The binder was placed against a largely helical face of the DUF721 domain-containing protein from Chlamydiota. This surface combines a greasy groove, lined by leucine, isoleucine, alanine and methionine side chains, with a polar rim that carries an exposed aspartate. Every structure and every effect on binding described here was computed, by modelling the complex and judging its interface, and none was measured.

Target sequence: MSKPYSRTSRSYDGTEVTSHHINDLLPNVLSKIGKAYEQRSDLILAMWPIIIGPKLSALTQAVSFSSGVLVVKVKNSTLYSLLSQNDKPRLLSQLRQKFPRVEIKTILFRIG

Starting binder sequence: HEEELEERRRRRQLYIRALQRLLQRFQRVARSGSERAMREGERYAEREAKKFPEEQARFLRELMSDFREAFEEARRQ

The two are predicted to dock like this:
Amino acid sequence: MSKPYSRTSRSYDGTEVTSHHINDLLPNVLSKIGKAYEQRSDLILAMWPIIIGPKLSALTQAVSFSSGVLVVKVKNSTLYSLLSQNDKPRLLSQLRQKFPRVEIKTILFRIG
Amino acid sequence: HEEELEERRRRRQLYIRALQRLLQRFQRVARSGSERAMREGERYAEREAKKFPEEQARFLRELMSDFREAFEEARRQ
């Protein structure tokens, strides 16, 4: 893929560009607020359902964030294994993108 | 006693759920670019802020105000 840059000469349909900018809006706001409120774990807990998505949010619950560790309860062992083995690096990366100024060391999954 | 601790946890969970719903509204505004959606989010944040103690209420209002500012800045692009 050798065309990552396609905005130098757009004469029509700026909707895609506008939509792209607005999608970056939330991480930028959270990074400002995250710095001002970095002791507040509440935002990180509130972000978990958004990161994990609507399908899996009913099966998980972010319960605490302390010392860089986000603790997440998972309802069943199959999902626990999947999240722990396959998805943790990706989920951690997504959390760090939303909160670039908060030290997030890991996600600890627990059945319960 | 255990009931007091459980009630504090319950109240915190309600607050975190309010934050979650606010963040979901921010995403909806971000996807749509809609001023109407932005104003609906502002009304939501104010209604929720009235339900919580001063510090939490102030944070909800500040979060909304910061998001509004960023929304306006993005529209100028």
């Amino acid at each position: 893929m050798s065309k990552p840059y396609s905005r130098t000469s757009r004469s029509y349909d700026g909707t895609e560009v506008t939509s792209h900018h607005i999608n970056d809006l939330l991480p930028n706001v959270l990074s400002k607020i995250g710095k001002a409120y970095e002791q507040r774990s509440d935002l990180i807990l509130a972000m978990w359902p958004i990161i994990i998505g609507p399908k899996l949010s009913a099966l998980t619950q972010a319960v605490s964030f302390s010392s860089g560790v986000l603790v997440v309860k998972v309802k069943n062992s199959t999902l626990y294994s999947l999240l722990s083995q396959n998805d943790k690096p990706r989920l951690l990366s997504q959390l760090r993108q939303k909160f670039p100024r908060v030290e997030i060391k890991t996600i600890l999954f627990r059945i319960g | 006693h255990e009931e007091e601790l459980e009630e504090r946890r319950r109240r915190r969970q309600l607050y975190i759920r309010a934050l979650q719903r606010l963040l979901q509204r921010f995403q909806r505004v971000a996807r749509s670019g809609s001023e109407r959606a932005m104003r609906e989010g502002e009304r939501y944040a104010e209604r929720e802020a009235k339900k919580f103690p001063e510090e939490q209420a102030r944070f909800l209002r500040e979060l909304m105000s910061d998001f509004r500012e960023a929304f306006e800045e993005a529209r100028r692009q």

The starting minibinder, the first incumbent, covered this face with its first and third helices. On helix 1, Arg12 paired with target Asp42, while Ile16, Leu19 and Leu23 ran along the groove past target Ala46. On helix 3, Phe59, Leu63, Phe67 and Phe71 lay against target residues between Leu25 and Leu43.

### Design 1: p.Leu19Trp and p.Asp66Ser

Introducing p.Leu19Trp on helix 1 and p.Asp66Ser on helix 3 was predicted to lower binding to the target by a large margin. Leu19 had rested on target Asp42 and Ala46, and Asp66 on target Ile33. The model found no reliable placement for the edited binder, so no new contacts could be read. Tryptophan may have been too bulky for the leucine's place, but the two edits were not separated. The incumbent stayed.

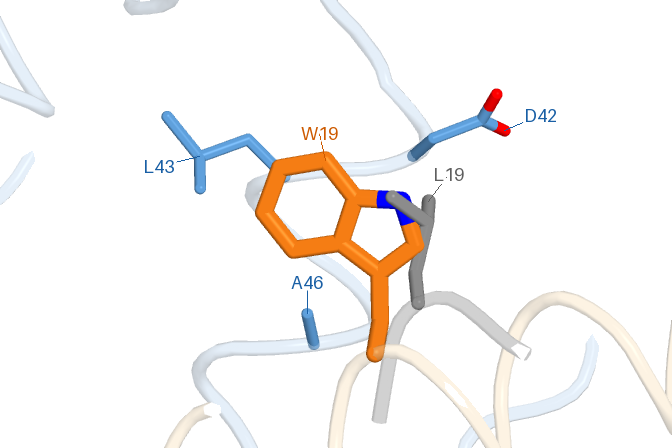
p.Leu19Trp beside target Asp42, Leu43 and Ala46, with the old side chain gray, the new one orange and the target's residues blue. Only one of the repeated predictions is pictured each time, with dashes for its possible hydrogen bonds; the discussion ignores those that don't recur across predictions.

### Design 2: p.Ala30Arg

Swapped into the incumbent, the p.Ala30Arg edit, near the end of helix 1, was not predicted to alter binding to the target appreciably. Ala30 had touched target Ile22; Arg30 kept that contact and added target Asn23. Elsewhere, Arg12 lost its hydrogen bond to target Ser41, and Phe26 and Gln27 lost target Leu26. The longer side chain probably found room at the edge of the interface. The incumbent was retained.

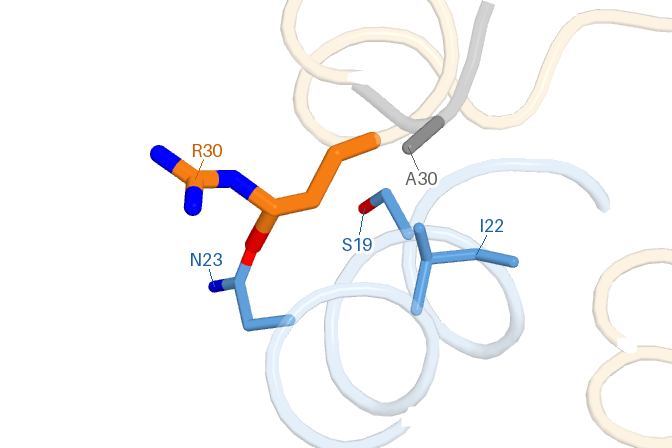
p.Ala30Arg near target Ser19, Ile22 and Asn23.

### Design 3: p.Ala30Leu and p.Phe59Val

Here p.Ala30Leu on helix 1, together with p.Phe59Val on helix 3, lowered predicted binding. Leu30 still met target Ile22, as alanine had. Phe59 had lain against target Tyr37 and Leu43, whereas Val59 kept only Tyr37. A smaller side chain covering less of the target is a plausible cause, though the edits came as a pair. The incumbent was unchanged.

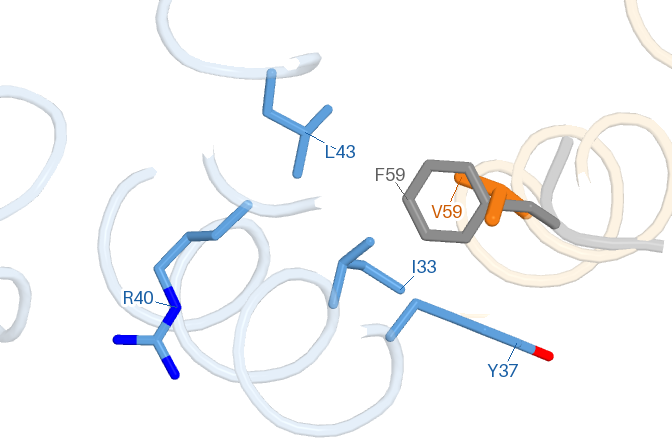
p.Phe59Val near target Ile33, Tyr37, Arg40 and Leu43.

### Design 4: p.Arg12Asn and p.Leu19Lys

Introducing p.Arg12Asn and p.Leu19Lys, both on helix 1, was predicted to lower binding to the target severely. Arg12 had made a salt bridge with target Asp42 and a hydrogen bond to target Ser41; Leu19 had covered target Asp42 and Ala46. No dependable pose emerged for the variant. Uncharged asparagine could not have replaced the salt bridge, which may have contributed, but the share of each edit is unknown. The incumbent held its place.

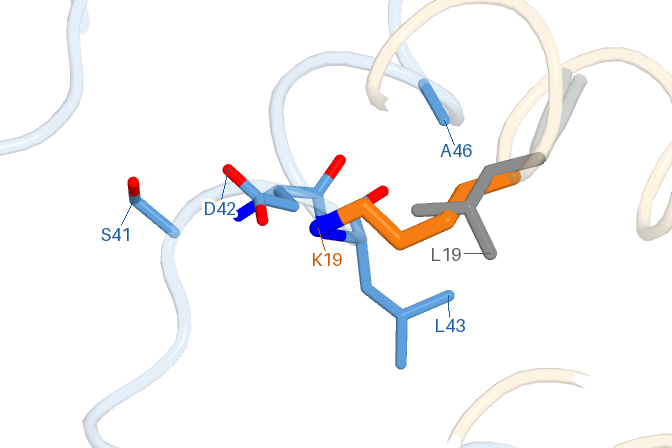
p.Leu19Lys, laid onto the earlier design's pose, near target Ser41, Asp42, Leu43 and Ala46.

### Design 5: p.Arg12Asn and p.Ile16Met

Swapped into the incumbent, the p.Arg12Asn and p.Ile16Met edits were predicted to impair binding to the target greatly. Met16 preserved the isoleucine's contacts with target Asp42, Leu45 and Ala46, but Asn12 had no steady contact in place of the arginine's salt bridge and hydrogen bond. The binder also shifted, and a new salt bridge from Glu73 to target Lys32 did not offset the damage. Loss of the positive charge at position 12 is the likelier reason, though not an isolated one. The incumbent went forward unaltered.

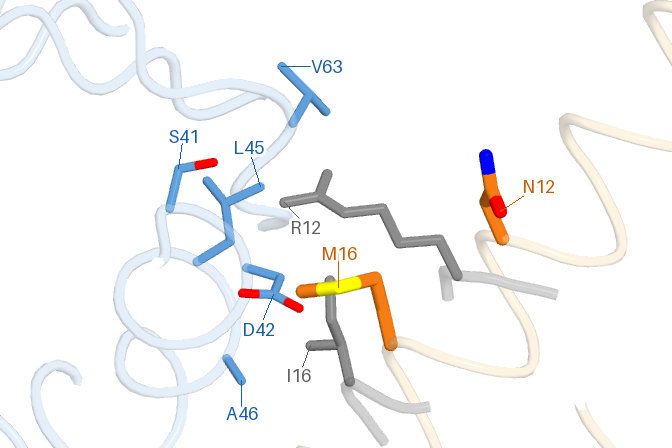
p.Arg12Asn and p.Ile16Met near target Ser41, Asp42, Leu45, Ala46 and Val63.

### Design 6: p.Ala30Gly

Here p.Ala30Gly, on helix 1, kept predicted binding about steady. Gly30 made only marginal contact with target His21 and Ile22, where alanine had sat against Ile22. The pose shifted: Phe59 exchanged target Tyr37 for Gln39, and the hydrogen bonds from Arg12 to target Ser41 and from Glu62 to target Tyr37 disappeared. The small alanine had probably contributed little itself. The incumbent remained in place.

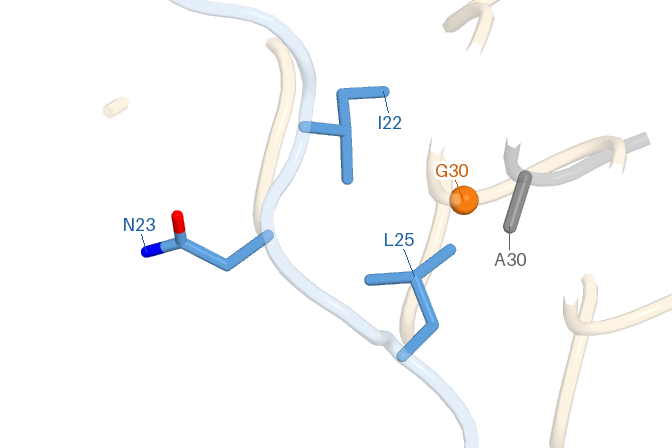
p.Ala30Gly near target Ile22, Asn23 and Leu25.

### Design 7: p.Gln20Ala and p.Phe26Trp

Introducing p.Gln20Ala and p.Phe26Trp, both on helix 1, was predicted to raise binding to the target. Ala20 kept target Ala46 but gave up Pro49, while Trp26 held target Leu26 and reached Ile22 as well. Gln13 gained a hydrogen bond to target Gln61, although those from Arg12 to Ser41 and from Glu62 to Tyr37 were lost. The larger aromatic surface of tryptophan may have helped, but the pair was never split. This design became the incumbent, carrying both edits forward.

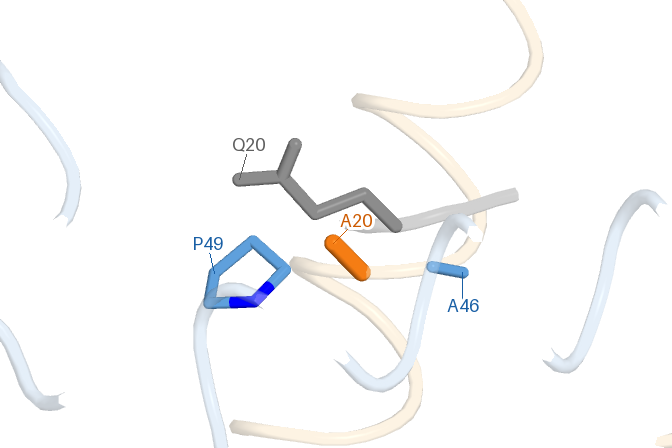
p.Gln20Ala near target Ala46 and Pro49.

### Design 8: p.Ile16His and p.Ala74His

Swapped into the new incumbent, the p.Ile16His and p.Ala74His edits were predicted to impair binding to the target heavily. On helix 1, His16 formed a hydrogen bond to target Asp42 and still touched Leu45, but lost Ala46. On helix 3, His74 extended the alanine's contacts with target His21 and Ile22 to Thr18 and Leu25. Polar histidine probably suited the greasy surface under Ile16 poorly, although the edits were joined. The incumbent was kept.

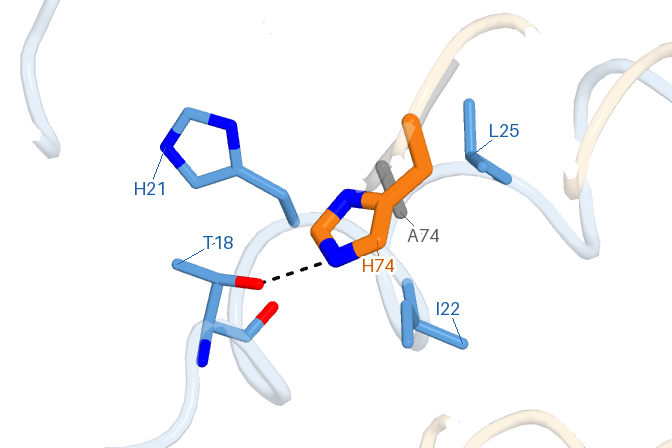
p.Ala74His near target Thr18, His21, Ile22 and Leu25.

### Design 9: p.Tyr15Val

Here p.Tyr15Val, a single edit on helix 1, lowered predicted binding. Tyr15 had lain against target Asp42; Val15 made only slight contact there. Arg12 added packing against the same aspartate, without making up the loss. The simplest inference is that valine was too small to cover what tyrosine had covered. The incumbent was not displaced.

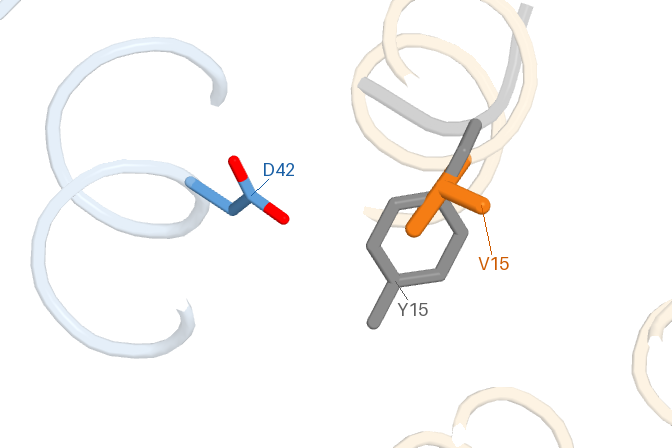
p.Tyr15Val near target Asp42.

### Design 10: p.Tyr15Ala and p.Arg75Leu

Introducing p.Tyr15Ala on helix 1 and p.Arg75Leu on helix 3 was predicted to lower binding to the target drastically. Ala15 lost steady contact with the target, including Asp42. Arg75 had made only a faint contact with target Thr18, and Leu75 made an equally faint one with Ile22. The missing tyrosine ring is the more visible change, but the effect cannot be assigned to it alone. The incumbent carried on.

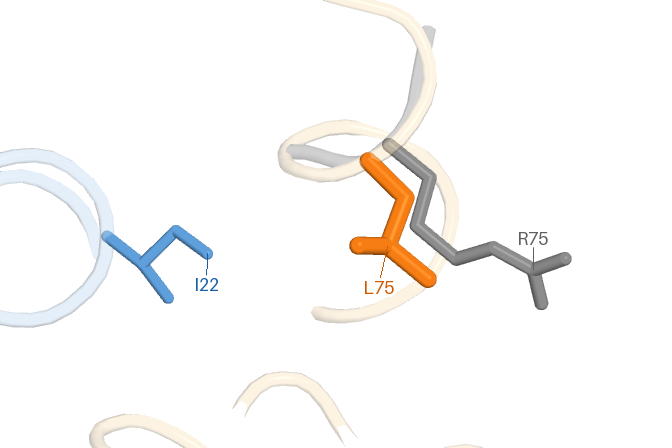
p.Arg75Leu near target Ile22, with the old binder laid onto the new pose.

### Design 11: p.Val29Gln and p.Glu73Leu

Swapped into the incumbent, the p.Val29Gln and p.Glu73Leu edits were predicted to impair binding to the target very strongly. Val29, on helix 1, had only grazed target Ile22, and Gln29 lost even that. Position 73, on helix 3, had no steady contact before or after. Leu23 also lost target Met47, and Ala30 lost Asn23. These modest changes do not fully explain so large a drop. The incumbent stood.

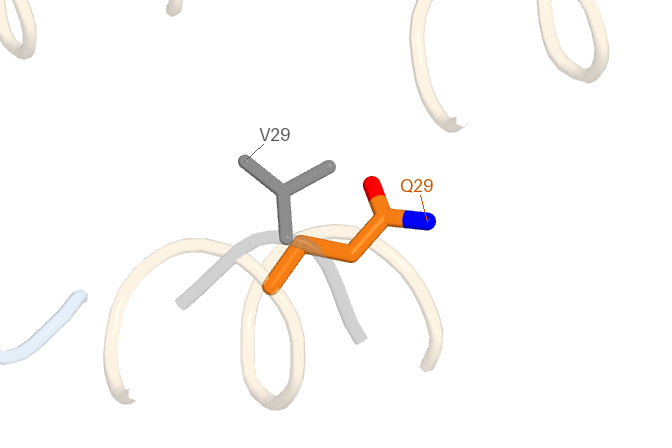
p.Val29Gln, with no target residue close enough to be drawn.

### Design 12: p.Gln13Met and p.Leu19Arg

Here p.Gln13Met and p.Leu19Arg, both on helix 1, lowered predicted binding by a wide margin. Gln13 had donated or accepted a hydrogen bond with target Gln61, and Leu19 had covered target Asp42 and Ala46. The variant settled into no trustworthy pose. Methionine's side chain could not replace the glutamine's polar contact, and a long, charged arginine may have fitted poorly at position 19; which mattered more is unresolved. The incumbent was left as it was.

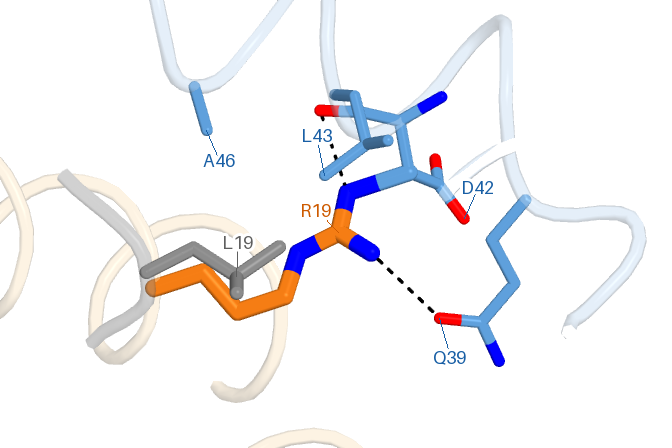
p.Leu19Arg near target Gln39, Asp42, Leu43 and Ala46.

### Design 13: p.Leu23Gln and p.Ser32Thr

Introducing p.Leu23Gln and p.Ser32Thr was predicted to lower binding to the target profoundly. Leu23, on helix 1, had lain against target Ala46, Met47 and Ile50, whereas Ser32, near that helix's end, had no steady contact. The model could not place the variant with confidence. A polar side chain in a hydrophobic groove is the likely problem, though the edits were tested together. The incumbent persisted.

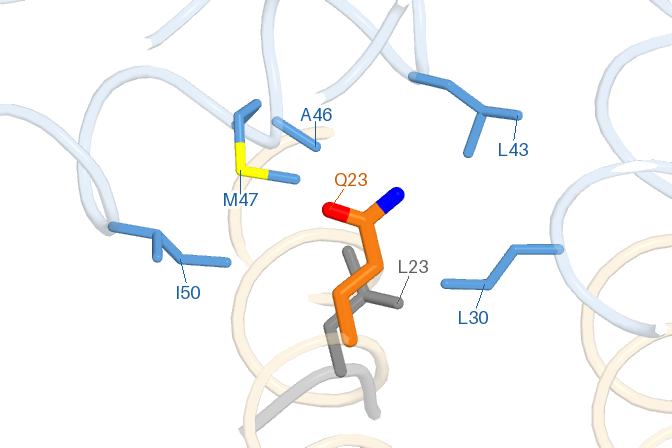
p.Leu23Gln near target Leu30, Leu43, Ala46, Met47 and Ile50.

### Design 14: p.Leu19Tyr and p.Phe71Ser

Swapped into the incumbent, the p.Leu19Tyr and p.Phe71Ser edits were predicted to impair binding to the target badly. Leu19 had met target Asp42 and Ala46 from helix 1, and Phe71 had met target Ile22 from helix 3. Again the pose was too uncertain to read. Tyrosine may have been too large for position 19, while serine removed a hydrophobic ring at 71; either could have contributed. The incumbent was preserved.

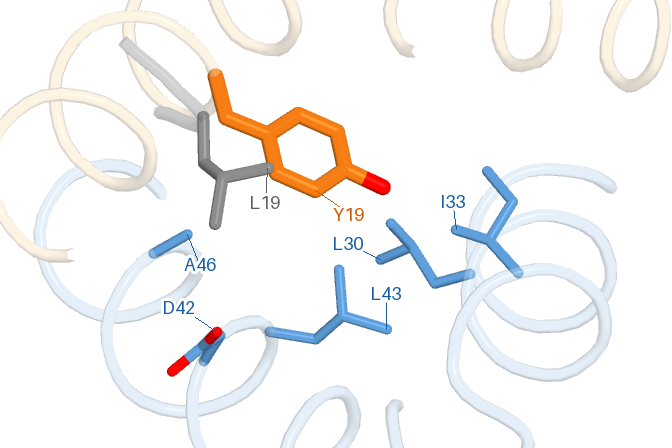
p.Leu19Tyr near target Leu30, Ile33, Asp42, Leu43 and Ala46.

### Design 15: p.Leu19Phe and p.Phe67Val

Here p.Leu19Phe on helix 1 and p.Phe67Val on helix 3 lowered predicted binding greatly. Leu19 had the same two target partners, Asp42 and Ala46, while Phe67 had covered target Leu26 and Val29. No credible arrangement was recovered. Phenylalanine is hydrophobic like leucine but bulkier, so size may again have been the difficulty at position 19, with the smaller valine at 67 a second possible cause. The incumbent did not change.

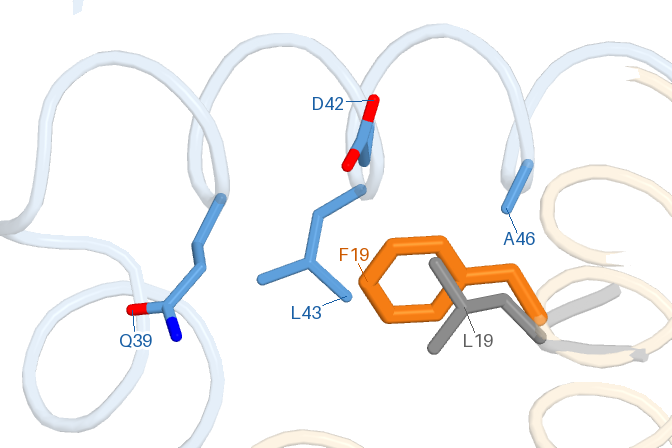
p.Leu19Phe, laid onto the earlier design's pose, near target Gln39, Asp42, Leu43 and Ala46.

### Design 16: p.Ser32Thr and p.Phe59Ala

Introducing p.Ser32Thr on helix 1 and p.Phe59Ala on helix 3 was predicted to lower binding to the target. Position 32 had no steady contact with either residue. Phe59 had lain against target Ile33, Gln39 and Leu43, but Ala59 merely brushed Arg40. Loss of the large ring probably accounts for most of the decline, although the pairing leaves some doubt. The incumbent continued.

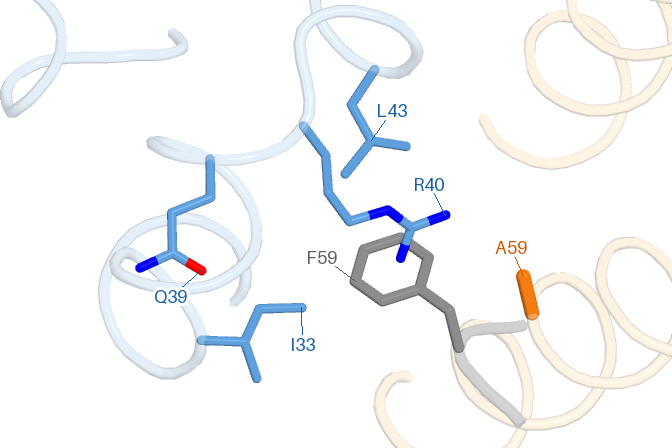
p.Phe59Ala near target Ile33, Gln39, Arg40 and Leu43.

### Design 17: p.Ala30Gly and p.Asp66Glu

Swapped into the incumbent, the p.Ala30Gly and p.Asp66Glu edits were predicted to boost binding to the target. On helix 1, Gly30 gave up the alanine's contacts with target Ile22 and Asn23, but its backbone formed a hydrogen bond to target Ser19. On helix 3, Glu66 lay against target Ile33, which Asp66 had only skimmed. Glutamate's extra length may explain that firmer contact, but the gain belongs to the pair. Both edits passed into a new incumbent.

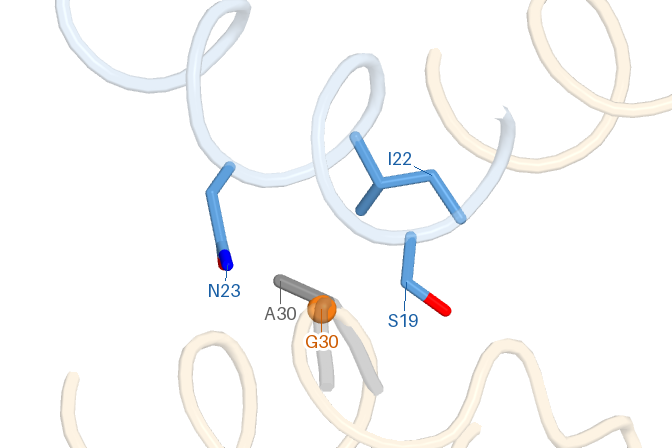
p.Ala30Gly near target Ser19, Ile22 and Asn23.

### Design 18: p.Arg12Glu

Here p.Arg12Glu, alone on helix 1, lowered predicted binding dramatically. Arg12 had formed a salt bridge with target Asp42; Glu12 made no steady contact. Phe59 also moved, losing target Gly34 and Gln39 and gaining Arg40. Replacing a positive charge with a negative one opposite an aspartate would be expected to cause repulsion. The incumbent was maintained.

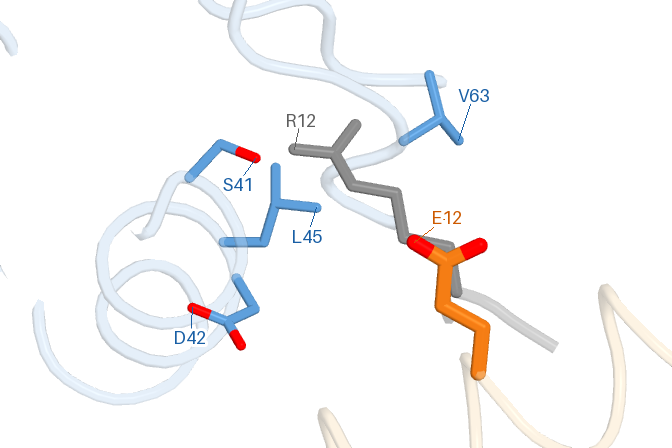
p.Arg12Glu near target Ser41, Asp42, Leu45 and Val63.

### Design 19: p.Leu23Phe

Introducing p.Leu23Phe, a single edit on helix 1, was predicted to raise binding to the target. Phe23 kept the leucine's contacts with target Ala46, Met47 and Ile50 and added Leu26, Leu30 and Leu43. Glu66 also gained contact with target Lys32. The larger hydrophobic ring probably filled the groove more fully. This design replaced the incumbent.

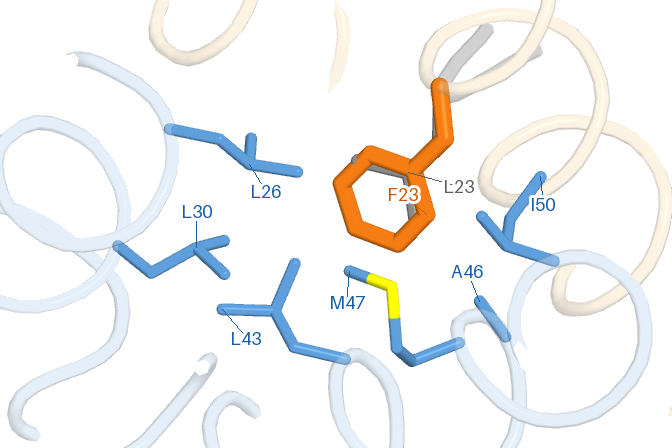
p.Leu23Phe near target Leu26, Leu30, Leu43, Ala46, Met47 and Ile50.

### The resulting binder and its lessons

The last design was the overall best, with predicted binding far stronger than the starting binder's. It carried p.Gln20Ala, p.Leu23Phe, p.Phe26Trp, p.Ala30Gly and p.Asp66Glu.

Final binder sequence: HEEELEERRRRRQLYIRALARLFQRWQRVGRSGSERAMREGERYAEREAKKFPEEQARFLRELMSEFREAFEEARRQ

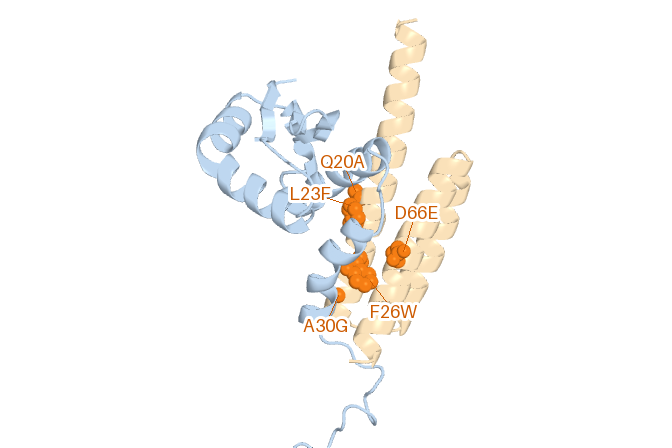
The whole final complex, with the target pale blue, the binder pale orange and the side chains that differ from the start as orange spheres.

The predictions favor a binder whose first helix joins a charged anchor to a hydrophobic ridge. Position 12 calls for a positive side chain facing target Asp42: glutamate alone was severely damaging, and both pairs containing asparagine also failed. Position 15 favors tyrosine, since valine alone weakened predicted binding. Position 23 favors a large hydrophobic side chain among target Leu26, Leu30, Leu43, Ala46, Met47 and Ile50. Phenylalanine improved on leucine there, whereas glutamine failed in a pair.

Position 19 is best left as leucine. Tryptophan, lysine, arginine, tyrosine and phenylalanine all accompanied large losses, though always with a second edit. More bulk therefore seems welcome at 23 but not at 19. Isoleucine at 16 also appears worth keeping, on weaker evidence from paired edits.

On helix 3, position 59 favors phenylalanine, as both pairs that shortened it lost ground. Phe67 and Phe71 probably deserve similar care, but neither was tested alone. Position 30 was more forgiving: arginine and glycine each left the starting design's predicted binding about level. Tryptophan at 26 with alanine at 20, and glycine at 30 with glutamate at 66, are supported only as pairs. Above all, the predictions advise against negative charge opposite target Asp42 and against polar side chains in the hydrophobic groove.